Q: The target is a DUF1508 domain-containing protein from Clostridiaceae, possibly just one domain of it.

Target sequence: MAFFQVKLNPSGRFYFVFCHQEDFSMVSRSYADRAQLEESIVQLRKFSDLYEIIDRHPPAFYPCFLIHKECSGQVFFQAYGLKGDLIMTSMPFHTLAECQKAIAALKQRAKDSKVQDLT

Starting nanobody, numbered sequentially: QVQLVETGGGLVQPGGSLRLSCAASGFTFSSRIMGWARQVPGKGLEWVSYISTDGTAYYQDSVKGRFTISRDNAKSTVYLQMNSLKPEDTAVYYCATLLGRTGNLDAYESWGQGTQVTVSS

A: All structures and binding outcomes here are computed, and none has been tested experimentally.

Q: Can the first trial, p.Glu109Trp with p.Ser110Leu in the binder's CDR3, be regarded as beneficial for engaging the target?

A: No, it is predicted to be highly detrimental. Binder Glu109 hydrogen-bonds to target Ser25, bonds through its backbone to Tyr15 and rests against Val27, while binder Ser110 grazes target Lys7 and Tyr15. With two bulky hydrophobic replacements, no reliable pose emerges.

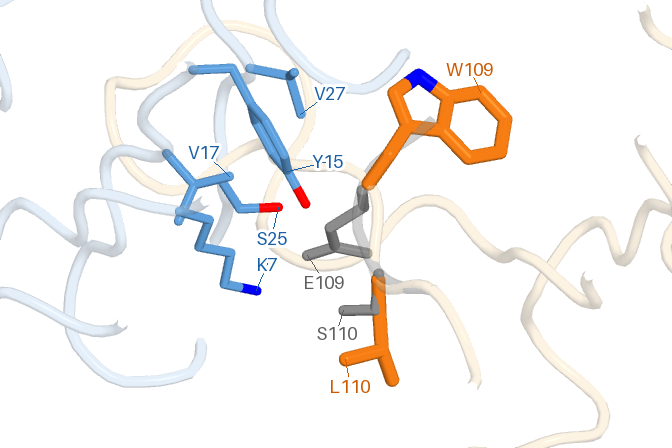
Changes p.Glu109Trp and p.Ser110Leu, overlaid on the earlier pose near target Lys7, Tyr15 and Ser25, with old side chains gray, new ones orange and target residues blue. Dashes in these pictures mark polar contacts in a single prediction; only those that persist from model to model count as bonds in the text.

Q: Does p.Leu99Val with p.Glu109Asp improve complementarity?

A: No, predicted binding worsens sharply, and the placement becomes uncertain. In the parent sequence, CDR3 Leu99 lies against target Met26, Val27 and Met91. Both replacements are shorter, and aspartate may not reach target Ser25, but neither change is tested alone.

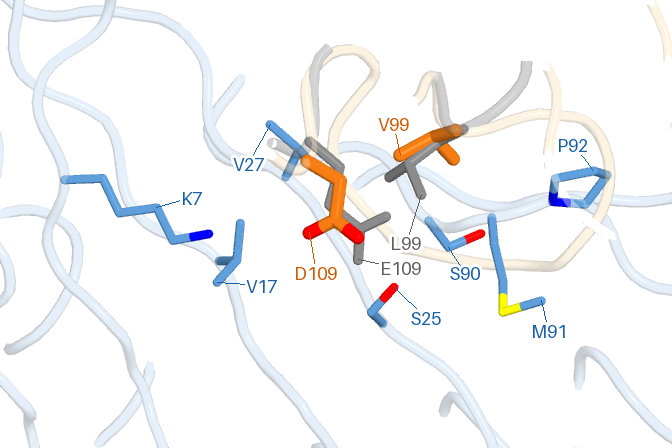
Changes p.Leu99Val and p.Glu109Asp, overlaid on the earlier pose near target Ser25, Val27 and Met91.

Q: Would p.Ser110Gly alone make the binder worse or better?

A: Far worse, in the model, with no dependable pose. The serine's faint contacts with target Lys7 and Tyr15 hardly explain this. Glycine may loosen the backbone beside binder Glu109.

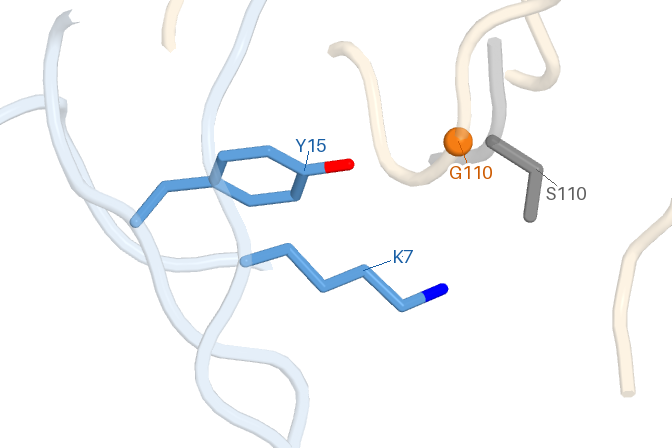
Change p.Ser110Gly beside target Lys7 and Tyr15.

Q: If we swap in p.Asp106Arg and p.Tyr108Trp in CDR3, does the binder hold on any differently?

A: Not really; predicted binding is similar, although the pose differs. Binder Asp106 hydrogen-bonds to target Ser30, whereas the arginine lies against Phe76, Thr89, Met91 and Pro92 and bonds to Gln78, Thr89 and Ser90. Binder position 108 trades light contact with target Tyr15 and Val27 for a backbone bond to Gln78. Neither change is kept.

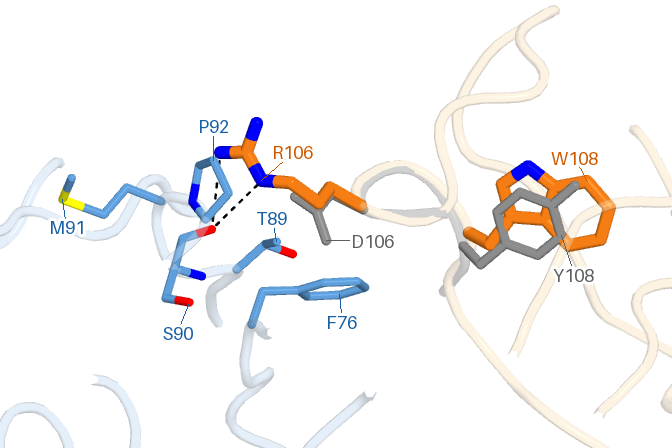
Changes p.Asp106Arg and p.Tyr108Trp near target Phe76, Thr89 and Met91, with the old binder overlaid on the new pose.

Q: How does the trial combining p.Asp106Tyr, p.Glu109Ser and p.Ser110Glu fare against the parent sequence?

A: It is predicted to fare much worse, without a trustworthy pose. It replaces the side chains bonding to target Ser30 and Ser25 and puts an acid near Lys7, so the cause cannot be singled out.

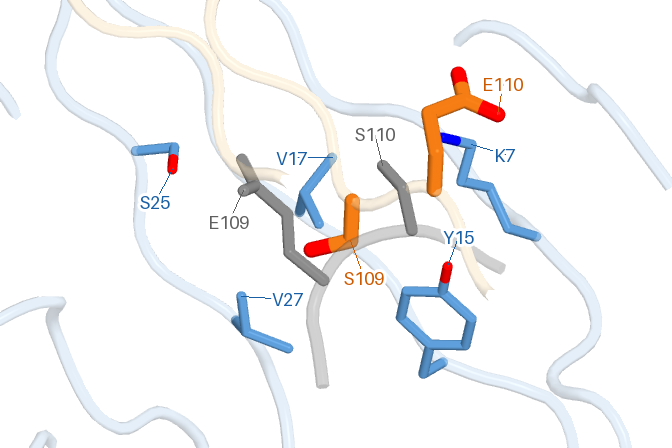
Changes p.Glu109Ser and p.Ser110Glu near target Lys7, Tyr15 and Ser25.

Q: Are p.Leu99Ile, p.Tyr108Arg and p.Glu109Arg beneficial together?

A: No, they are computed to be very detrimental, leaving the pose unresolved. Isoleucine reshapes the contact with target Val27 and Met91, and two positive charges arrive near Tyr15. Losing the glutamate's bond to target Ser25 may contribute.

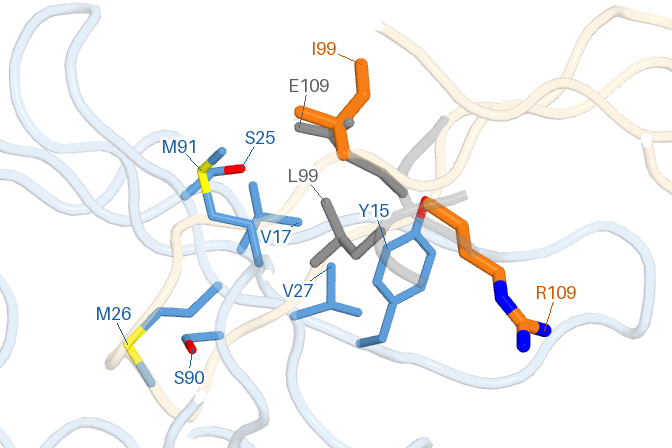
Changes p.Glu109Arg and p.Leu99Ile, overlaid on the earlier pose near target Tyr15, Ser25, Val27 and Met91.

Q: Does p.Ser31Lys in CDR1 improve the fit?

A: Yes, predicted binding improves. Neither serine nor lysine touches the target consistently, but binder Arg101 gains a salt bridge with target Glu70, so the effect may be indirect. This variant becomes the parent sequence.

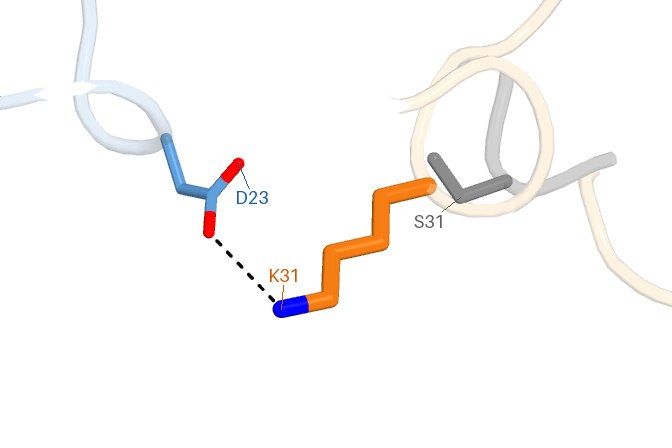
Change p.Ser31Lys near target Asp23.

Q: Would p.Arg32Lys in CDR1 with p.Ala107Leu in CDR3 be worse or better?

A: Better, by prediction. Binder position 32 only brushes target Ser25 either way. Binder Ala107 scarcely reaches target Val27, while the larger leucine settles against Thr89. That packing plausibly helps, though the changes are not separated. Both are carried forward, despite the binder losing Arg101's salt bridge, Leu45's contact with target Ser11 and Glu109's with target Val17.

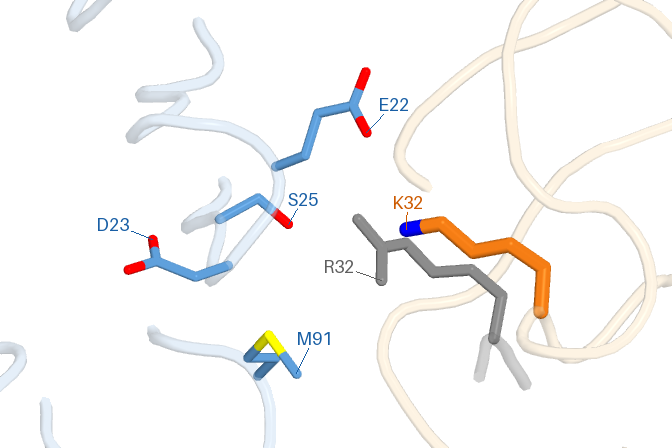
Change p.Arg32Lys near target Glu22, Asp23 and Ser25.

Q: With p.Thr56Ser in CDR2, plus p.Leu99Phe and p.Arg101Phe, is the hold any different?

A: Not really; the modelled hold is about the same. Binder position 56 stays out of contact. Binder Phe99 adds target Met26, Ser90 and Pro92 to leucine's partners, Val27 and Met91, and binder Phe101 meets target Phe76 where arginine had no stable partner. The extra packing brings no net gain, and the parent sequence stands.

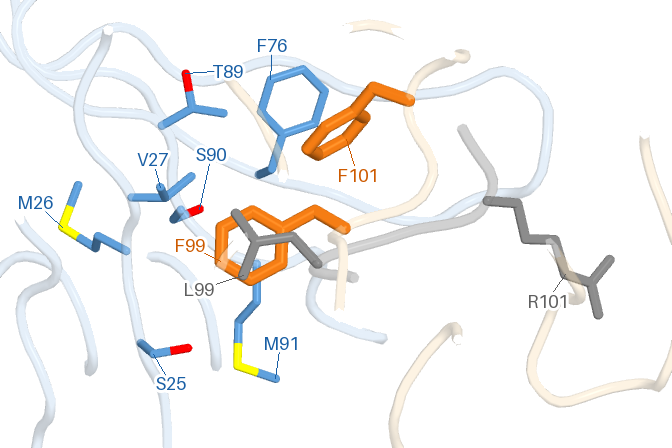
Changes p.Leu99Phe and p.Arg101Phe near target Val27, Phe76 and Met91.

Q: How does p.Ser110Arg compare?

A: It is expected to fare far worse. In the present parent sequence, Ser110 hydrogen-bonds to target Lys7. Arginine puts a positive charge beside that lysine, probably repelling it, and binder Glu109 loses its backbone bond to the same residue.

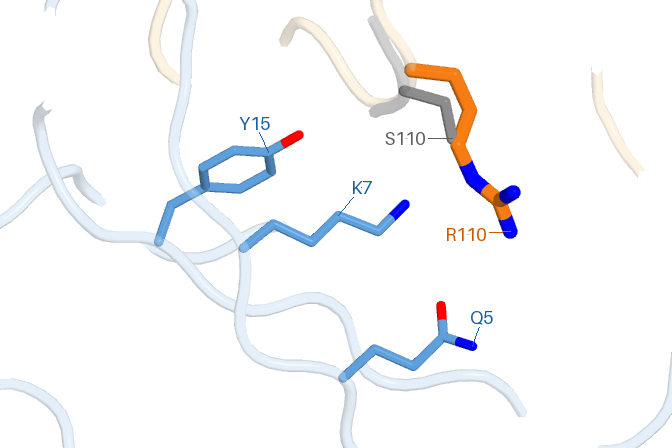
Change p.Ser110Arg near target Gln5, Lys7 and Tyr15.

Q: Can p.Ser110Asp be considered beneficial?

A: No, it is predicted to be strongly detrimental, even though a salt bridge with target Lys7 replaces the hydrogen bond. The contacts do not explain this. Taken with glycine and arginine, it suggests that the site favors serine's small, neutral, polar side chain.

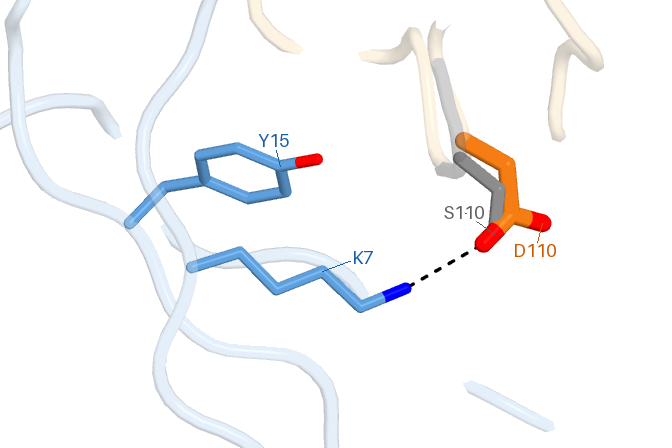
Change p.Ser110Asp beside target Lys7 and Tyr15.

Q: Does p.Glu109Val improve complementarity?

A: No, computed binding worsens. Valine keeps the backbone bond to target Tyr15 and packs against Val17, but gives up the bond to Ser25, the backbone bond to Lys7 and the contact with Val27. Glutamate's combination of reach and a polar tip probably matters.

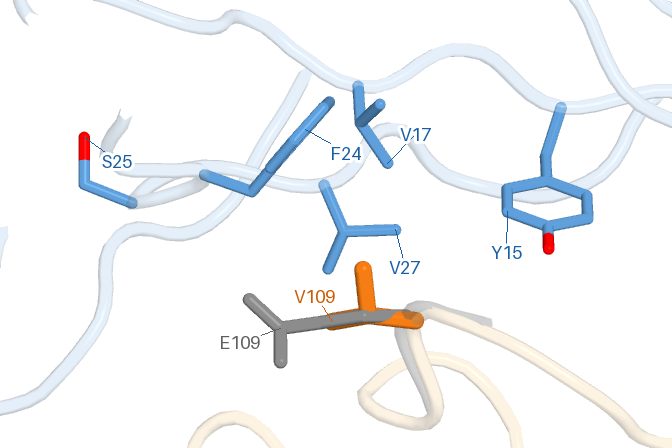
Change p.Glu109Val near target Tyr15, Val17, Ser25 and Val27.

Q: Would p.Leu99Val, p.Arg101Ser and p.Gly103Ser, all in CDR3, make it worse or better?

A: Neither, according to the prediction, so they are not adopted. Valine retains leucine's contacts with target Val27 and Met91, and binder positions 101 and 103 have no lasting contact before or after. This hints that p.Glu109Asp was the problem in the earlier pairing with valine, although the parent sequence differed.

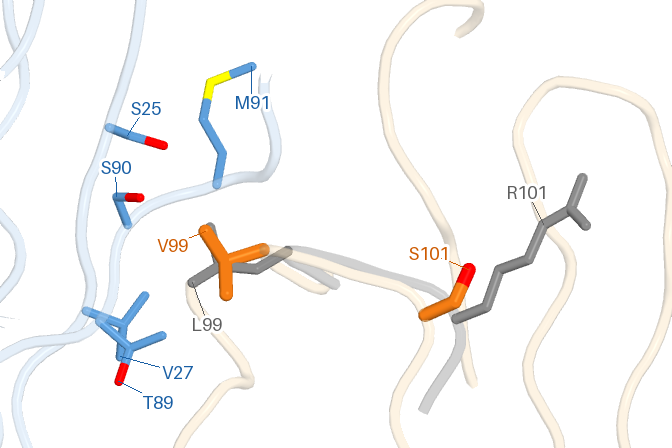
Changes p.Leu99Val and p.Arg101Ser near target Val27, Thr89 and Met91.

Q: If we swap in p.Leu99Glu and p.Leu107Ile, does the hold change?

A: Yes, the binder is predicted to lose much of its hold, with no convincing pose. A charge replaces the leucine against hydrophobic target Val27 and Met91, which is likely costly. Isoleucine's different branching could also disturb the packing on target Thr89.

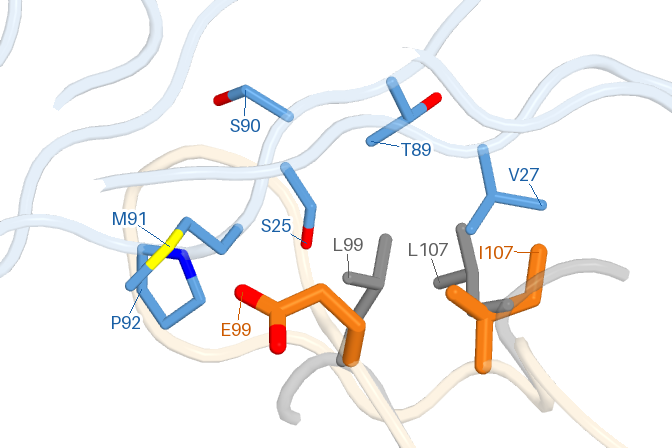
Changes p.Leu107Ile and p.Leu99Glu, overlaid on the earlier pose near target Val27, Thr89 and Met91.

Q: How does p.Leu98Gly in CDR3 fare?

A: About equally, in the model. Neither residue has a consistent target contact. Binder Arg101 regains its salt bridge with target Glu70, which suggests that this bridge is not decisive. The parent sequence stays.

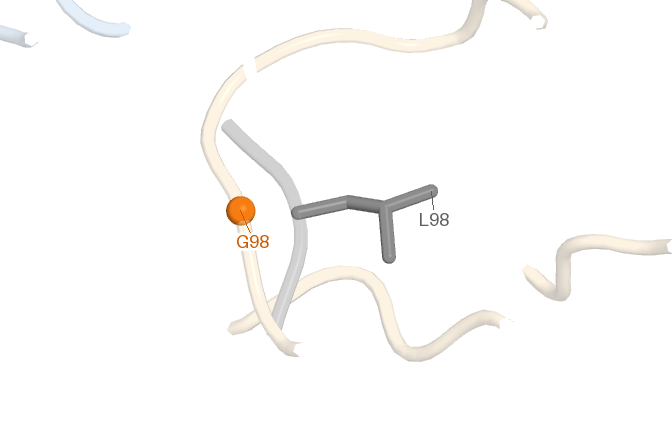
Change p.Leu98Gly, with no target residue close enough to draw.

Q: Is combining p.Leu98Gly, p.Leu99Val and p.Asp106Gln beneficial?

A: Yes, it is predicted to be beneficial, and all three are kept. The pose shifts. Binder Gly98 and Val99 only skim target Met91, and Gln106 drops aspartate's light contacts with target Val27, Ser28 and Ser30. Binder Glu109 leaves target Val27, but binder Thr102 now packs against target Phe76 and Thr89 and bonds to Ser90's backbone. The changes may let the loop reseat, though no single one can be credited.

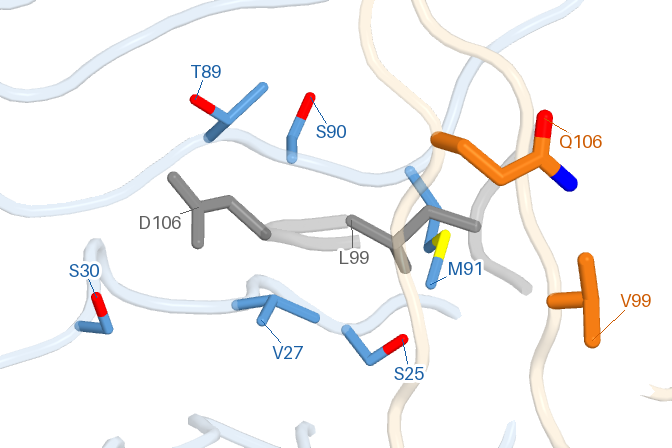
Changes p.Leu99Val and p.Asp106Gln near target Val27, Ser30 and Met91.

Q: Which design is best overall?

A: The one carrying p.Ser31Lys, p.Arg32Lys, p.Leu98Gly, p.Leu99Val, p.Asp106Gln and p.Ala107Leu. It is predicted to bind far better than the start, with moderate confidence in its interface.

Its sequence is: QVQLVETGGGLVQPGGSLRLSCAASGFTFSKKIMGWARQVPGKGLEWVSYISTDGTAYYQDSVKGRFTISRDNAKSTVYLQMNSLKPEDTAVYYCATGVGRTGNLQLYESWGQGTQVTVSS

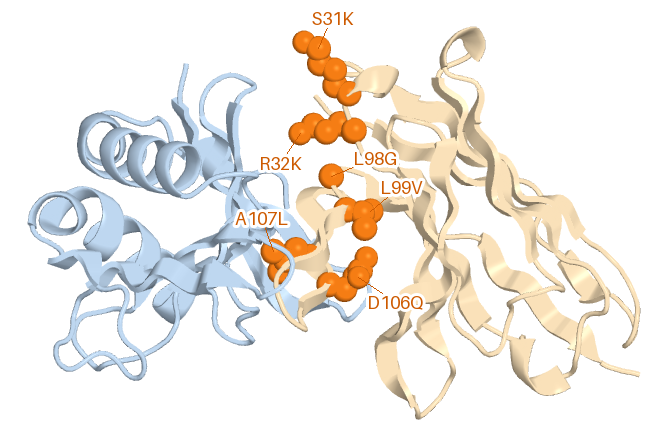
The whole final complex, with the target pale blue, the binder pale orange and side chains that differ from the start as orange spheres.

Q: What does this target want from a binder?

A: The predictions favor glutamate at binder position 109 and serine at 110, hydrogen-bonding to target Lys7, Tyr15 and Ser25 on the strands. Beside them, framework Trp111 packs against target Asn9, Pro10 and Tyr15. Binder Leu45 and Tyr94 also cover target Pro10, and binder Gln39 bonds to target Ser11.

The target patch formed by Val27, Phe76, Thr89 and Met91 suits uncharged packing from binder Thr102, Leu105 and Leu107. Binder position 99 tolerates leucine, valine or phenylalanine. At the edges, binder Lys31 ends up in a salt bridge with target Glu22, and binder Arg101 bonds through its backbone to target Gln74.

The predictions argue against replacing Glu109, against glycine or either charge at 110 and, less certainly, against an acid at 99. Extra packing or a new salt bridge does not by itself ensure better predicted binding.